# Fitting a helical minibinder to an OTU ubiquitin thioesterase

A binder to this site on ubiquitin thioesterase OTU, from the grass family Poaceae, faces mixed chemistry. Aromatic side chains lie beside acidic ones and near exposed backbone groups. Covering the rings releases water favorably, but covering a polar group is costly unless the binder supplies a new partner for it.

Target sequence: MASAEVPVDNNIDSTQPAESSANLSHGKKVFTDYSVTGIPGDGRCLFRSVAHGACIRSGKPIPNEDLQRKLADELRTMVADEFIKRRAETEWFVEGDFDTYVSQIRKPHVWGGEPELFMASHVLQMPITVYMHDKEAGGLIAIAEYGQEYGTEAPIQVLYHGYGHYEALQIPGKGGPRSRL

Starting minibinder, 74 residues: SLLQRRTRIYRQLTRNLTNTAETILRQAGGNPSPDQRRAVGRILGRIERLKPKFERWERQYRREQRRRRGRHHQ

In silico complex, binder last:
């Protein structure tokens, strides 16, 4: 039920170590070379971040503010519809009454979370990977993956700040969970 | 099968939620803020509520499959 919009601005400074490398905190790769695209904390941030990443993955231009908001609202609607299409598959893991849950997520400023990332991967037919900053490791780690049935290479990348805020993320082509052997 | 798919989704969601809670706690460095405590509490509560829902459905699904196969004797 995280209904409040909270701009997640860690005071995590750019003093984090520049080095990647040997820090495999809890067995996960740590990424220290990345860029973040700031996303407004207007309740659309999950949908804005995913839509932004979808444009990048598709080779489309980076959306301006108006287009990003439009794409986010469109994605939200499609995600809500996807819950309904997959009701037998999804009803058991949403909080509370299914119809109420779906009606809430349709509202433009309601925060999305893990169920919405799951459905977004189906709507877009694209993998999505969520990262968080790991203080012990001094960099980003992958904390969640969705839509791996659509492939594991070049996922949409989003940064989760820990309190409900998401931003768009780009980690250069090394270090993704892809790709070659 | 539907059982395999739901089990995979359940394990995936639980793993993702656990990873998220652990990472928030590492961000906190042992002294979580009220917002961080709320976020972790919500996540842990969600994991706790998911488990009985999945187990109830799994039990009902397995019972239904046994009836459809007609297997009561080994």
């Amino acid at each position: 039920m995280a209904s409040a919009e909270v701009p997640v601005d860690n005071n995590i400074d750019s003093t984090q170590p520049a080095e990647s490398s040997a820090n495999l905190s809890h067995g996960k790769k740590v990424f220290t070379d990345y860029s973040v695209t700031g996303i407004p904390g207007d309740g659309r941030c999950l949908f804005r971040s995913v839509a932004h990443g979808a444009c990048i993955r598709s080779g489309k231009p980076i959306p301006n503010e108006d287009l990003q908001r439009k794409l986010a609202d469109e994605l939200r609607t499609m995600v809500a519809d996807e819950f309904i299409k997959r009701r037998a598959e999804t009803e058991w893991f949403v909080e509370g009454d299914f119809d109420t849950y779906v009606s809430q997520i349709r509202k433009p400023h309601v925060w999305g979370g893990e169920p919405e990332l799951f459905m977004a991967s189906h709507v877009l037919q694209m993998p999505i990977t969520v990262y968080m900053h790991d203080k012990e490791a001094g960099g980003l780690i992958a904390i969640a993956e969705y839509g791996q049935e659509y492939g594991t290479e070049a996922p949409i990348q989003v940064l989760y700040h820990g309190y409900g805020h998401y931003e768009a993320l780009q980690i250069p082509g090394k270090g993704g969970p892809r790709s070659r052997l | 099968s539907l059982l395999q798919r739901r089990t995979r989704i359940y394990r995936q969601l639980t793993r993702n939620l656990t990873n998220t809670a652990e990472t928030i706690l590492r961000q906190a460095g042992g002294n979580p803020s009220p917002d961080q405590r709320r976020a972790v509490g919500r996540i842990l509560g969600r994991i706790e509520r998911l488990k009985p829902k999945f187990e109830r459905w799994e039990r009902q699904y397995r019972r239904e499959q046994r009836r459809r196969r007609g297997r009561h004797h080994q």

All structures and binding outcomes here are predicted rather than measured.

The binder's first helix runs from target W92 and F93, past the strand carrying I143 to Y146, toward M132 to E136. Its second helix returns past target Y163 and E95. Each round compares one swap with the template, the best design so far.

## Round 1: Q to S at position 27

The Q to S variant at position 27 shows unchanged predicted binding. Binder Q27, in the first helix, hydrogen-bonds to the backbone of target H133, whereas serine only grazes H133 and K135. The glutamine's bond therefore seems to contribute little. The starting design remains the template.

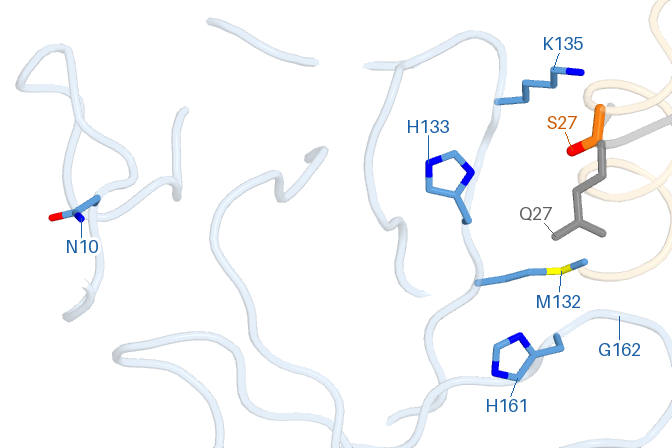
Q to S at position 27 near target H133 and K135, with the old side chain gray, the new one orange and target residues blue. Here and below, any dashes link polar atoms that lie close in one sampled model; a bond that most other predictions lack is treated as absent in the text.

## Round 2: T to I at position 20

Compared with the template, the binder carrying T to I at position 20 shows no change in computed affinity. This first-helix threonine rests against target I143 and Y160. Isoleucine keeps both and reaches M132, but the extra nonpolar contact brings no evident benefit, and T20 stays.

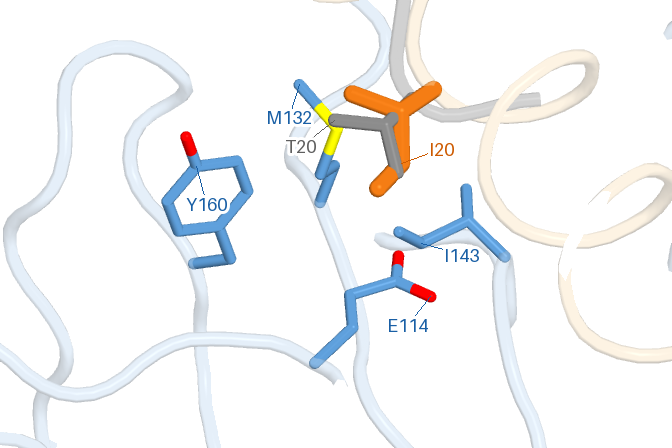
T to I at position 20, with target M132, I143 and Y160.

## Round 3: K to N at position 53

With K to N at position 53, the modelled interface becomes neither stronger nor weaker. Lysine, in the second helix, lies against target W92 and hydrogen-bonds to the V94 backbone. Asparagine bonds to the W92 backbone instead, apparently an even trade. The template keeps K53.

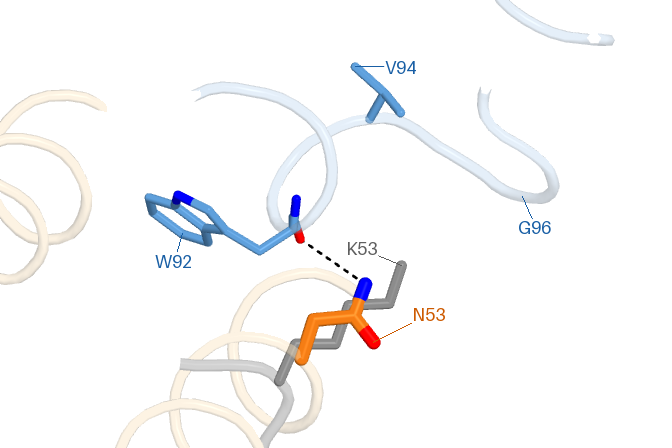
K to N at position 53, with target W92 and V94.

## Round 4: Q to N at position 27

If Q to N is introduced at position 27, binding is predicted to improve. Asparagine keeps the hydrogen bond to the target H133 backbone, adds one to the K135 backbone and packs against K135. Nearby, binder I24 gains contact with target M132, while binder R26 loses its packing against D134.

Asparagine offers the same amide as glutamine on a shorter stem. That length may match this stretch of backbone, which serine scarcely reaches. N27 enters the template.

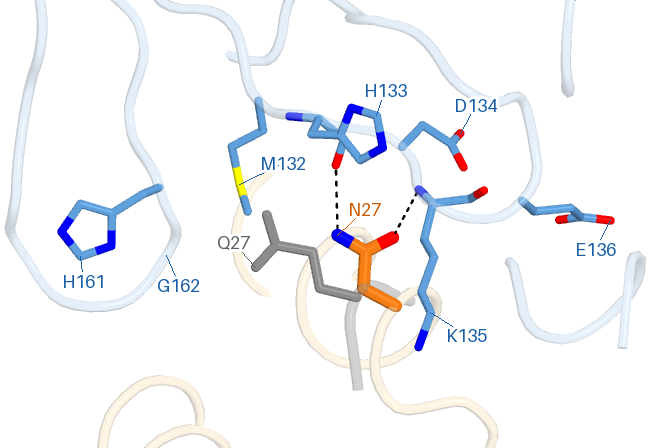
Q to N at position 27, with target M132, H133 and K135.

## Round 5: Q to M at position 12

The Q to M variant at position 12 shows better predicted binding. Glutamine, in the first helix, hydrogen-bonds to the target E145 backbone, whereas methionine settles against F118 and Y146. Binder N16 now bonds to the E145 backbone, and binder R46 gains contact with target E114.

A flexible, nonpolar side chain suits aromatic rings, so the gain plausibly comes from covering them while the backbone still has a partner. M12 is carried forward.

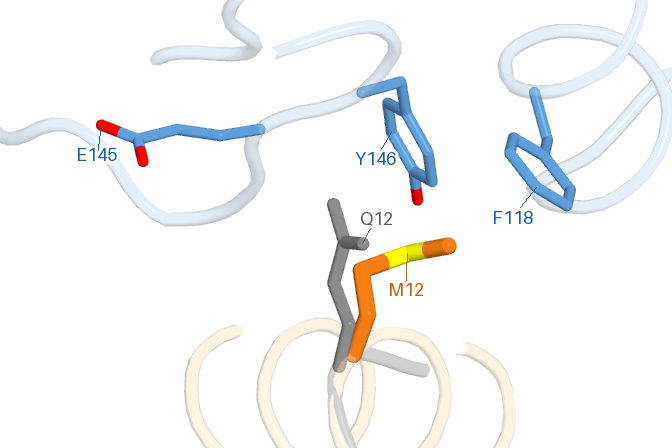
Q to M at position 12, with target F118, E145 and Y146.

## Round 6: R to V at position 6

Compared with the template, the binder carrying R to V at position 6 shows a gain in predicted affinity. Arginine, early in the first helix, lies on target W92 and hydrogen-bonds to the A88 backbone. Valine keeps only the W92 contact. Binder L50 picks up packing on W92, while binder N19 loses its bond to the target I143 backbone and R46 its packing on E114.

A compact hydrophobic group may cover the tryptophan without the cost of immobilizing and desolvating a long, charged chain. V6 joins the template.

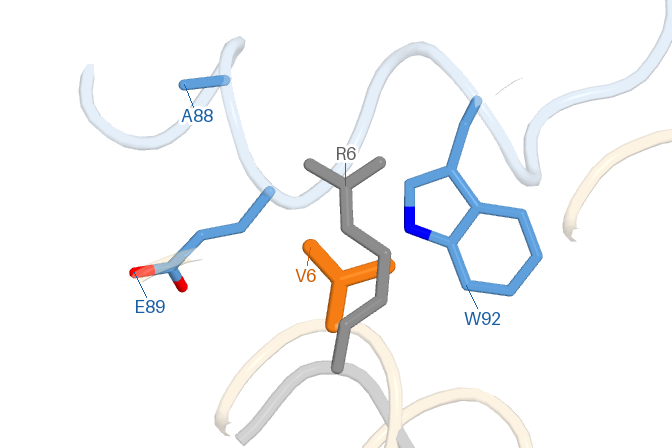
R to V at position 6, with target A88, E89 and W92.

## Round 7: F to W at position 54

With F to W at position 54, the interface is expected to be no stronger or weaker. Either ring reaches from the second helix to target W92. The larger one finds no new partner, and binder N16 loses contact with target Y146. F54 stays.

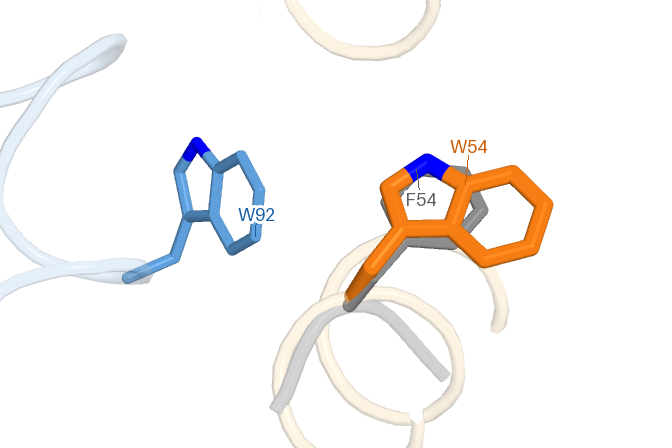
F to W at position 54, beside target W92.

## Round 8: N to R at position 19

If N to R is introduced at position 19, predicted binding stays about the same. Both residues touch target I143 from the first helix. Arginine also reaches target K28, where neighboring positive charges may offset the added packing. Binder N16 again loses contact with target Y146, and the template keeps N19.

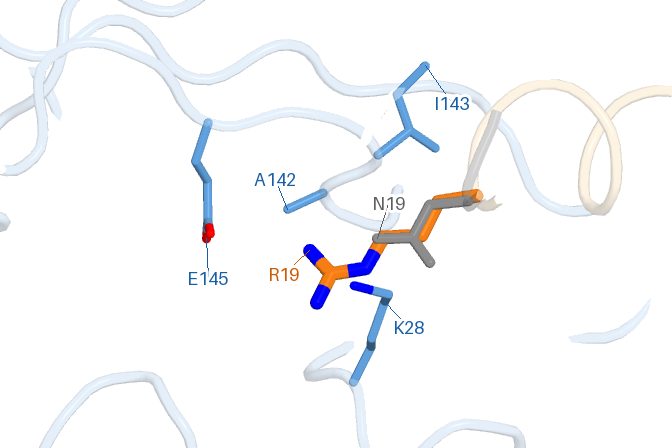
N to R at position 19, with target K28 and I143.

## Round 9: R to L at position 46

The R to L variant at position 46 shows unchanged computed binding. This second-helix arginine forms salt bridges with target E95 and E114 and hydrogen-bonds to the F93 backbone. Leucine retains only packing against E95. However, binder R42 now pairs with E114 and binder K53 with E95, so neighboring charges may compensate. R46 is retained.

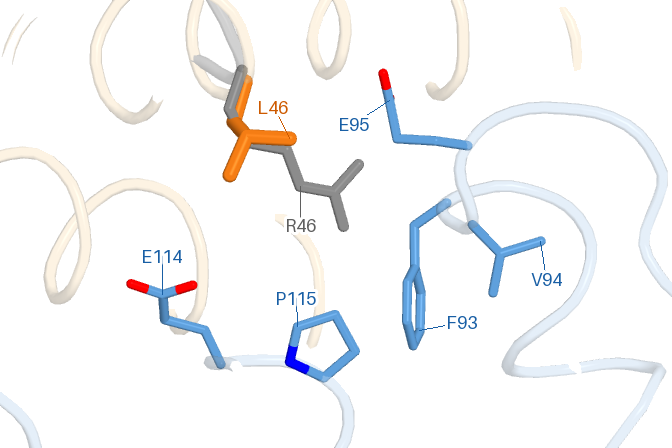
R to L at position 46, with target F93, E95 and E114.

## Round 10: K to F at position 53

Relative to the template, K to F at position 53 brings no change in predicted affinity. Phenylalanine gives up lysine's hydrogen bond to the target V94 backbone and lies against W92, F93 and E95. Together with the asparagine result, this suggests a position tolerant of quite different chemistries. K53 stays.

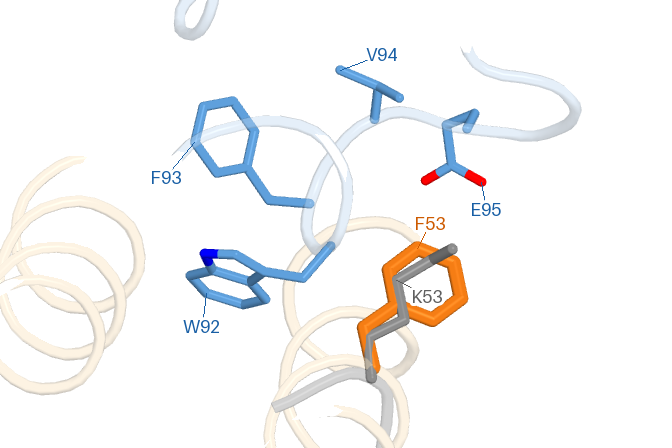
K to F at position 53, with target W92, F93, V94 and E95.

## Round 11: R to V at position 26

With R to V at position 26, the modelled interface keeps its strength. Binder R26, in the first helix, packs against and hydrogen-bonds to target H26, and forms a salt bridge with D134. Valine touches target E136 instead. Binder T23 gains contact with D134 and the N27 backbone bonds to target K135, perhaps making up the difference. The swap is not kept.

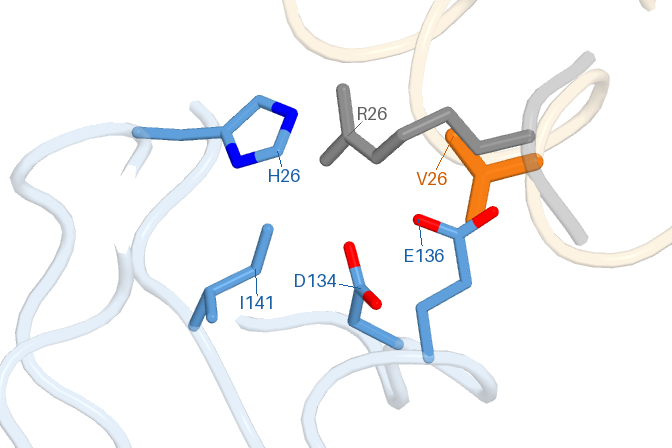
R to V at position 26, with target H26, D134 and E136.

## Round 12: R to H at position 26

If R to H is introduced at position 26, binding is expected to stay about the same. Histidine gives up arginine's links to target H26 and D134 and finds no lasting partner, while binder D35 gains contact with target Y163. The arginine's salt bridge appears dispensable, though R26 remains in the template.

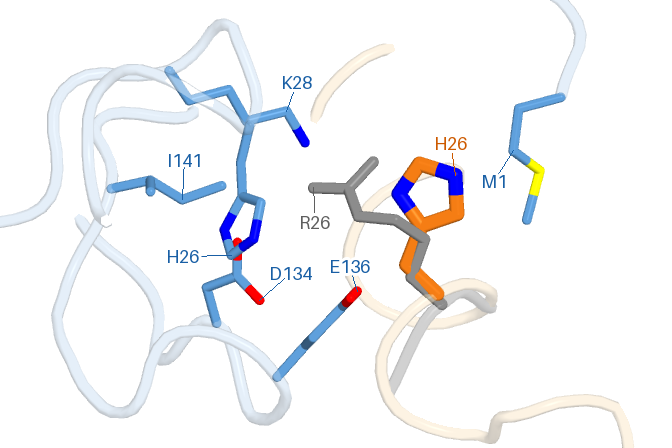
R to H at binder position 26, with the target's own H26, D134 and E136.

## Round 13: D to R at position 35

The D to R variant at position 35 shows unchanged predicted binding. Aspartate, in the second helix, only brushes target Y163, whereas arginine rests against it. Reversing the charge and adding contact seem to matter little here, and D35 stays.

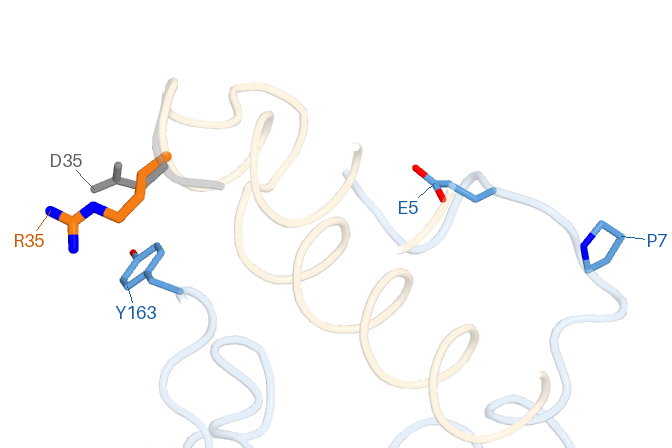
D to R at position 35, with target E5, P7 and Y163.

## Round 14: R to E at position 26

Compared with the template, the binder carrying R to E at position 26 shows no change in computed affinity. Glutamate still hydrogen-bonds to target H26, but puts a negative charge near D134 in place of the salt bridge. Tolerance of this reversal suggests that water may screen the charges. The template is unchanged.

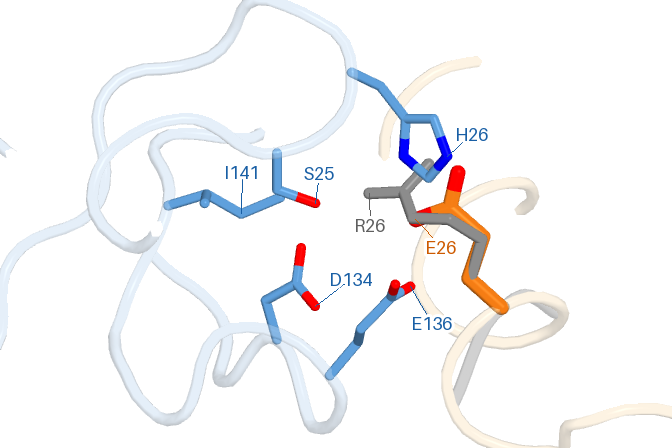
R to E at position 26, with target H26 and D134.

## Round 15: L to Y at position 50

With L to Y at position 50, the predicted interface becomes neither stronger nor weaker. Leucine, in the second helix, touches target W92 and F93, but tyrosine touches only F93. Binder R46 also loses its bond to the F93 backbone and its salt bridge with E95. The contacts do not explain why these losses are tolerated. L50 stays.

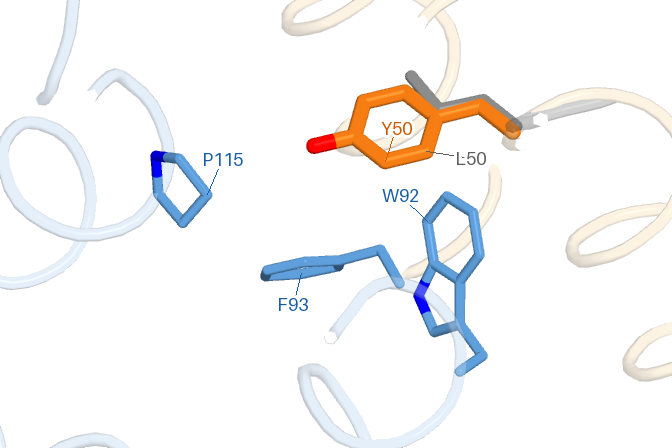
L to Y at position 50, with target W92, F93 and P115.

## Round 16: R to L at position 26

If R to L is introduced at position 26, modelled binding holds about level. Leucine merely skims target H26 and cannot reproduce arginine's hydrogen bond or its salt bridge to D134. Binder N16 also loses contact with target Y146. This position again seems to bear little load, and R26 is kept.

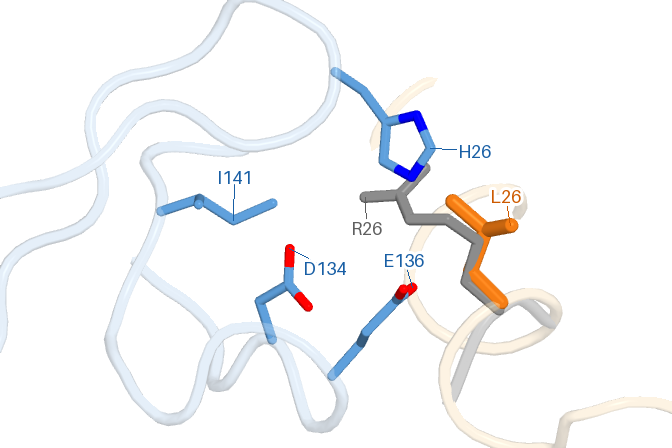
R to L at position 26, with target H26, D134 and E136.

## Round 17: D to V at position 35

The D to V variant at position 35 shows unchanged predicted binding. Valine packs against target Y163, which aspartate hardly reaches. As with arginine, closer contact with this loop tyrosine appears to earn nothing, so D35 remains.

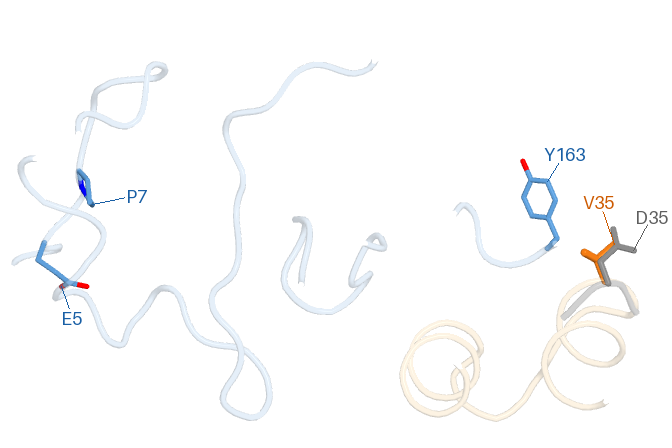
D to V at position 35, with target E5, P7 and Y163.

## The resulting design

The best design is the template from round 6, combining R to V at position 6, Q to M at position 12 and Q to N at position 27. Its predicted binding is far better than that of the start, and its interface is modelled with confidence.

Final sequence: SLLQRVTRIYRMLTRNLTNTAETILRNAGGNPSPDQRRAVGRILGRIERLKPKFERWERQYRREQRRRRGRHHQ

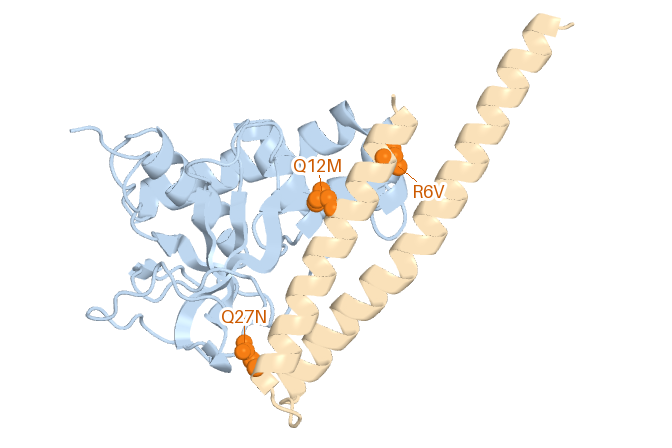
The whole final complex, with the target pale blue, the binder pale orange and the side chains that differ from the start as orange spheres.

## What this target wants from a binder

The predictions favor nonpolar side chains against the target's aromatic surface: a compact valine at binder position 6 for W92, and a flexible methionine at 12 for F118 and Y146. Binder I9, Y10, L13, L50, F54 and W57 complete the modelled cover over target W92 and F93, although most were never varied.

Along the target backbone, the predictions favor short amides, with binder N27 meeting H133 and K135, and the unvaried N16 meeting E145. Binder R46 and R49 supply positive charge near target E95, and R46 also reaches E114, though its neighbors appear able to stand in for it.

The less favored choices, and so the ones to avoid, are arginine at binder position 6, glutamine at 12, and glutamine or serine at 27. Extra contact alone is a poor guide: the swaps tried at 19, 20, 26, 35, 46, 50, 53 and 54 change bulk, polarity or charge yet leave predicted binding about the same.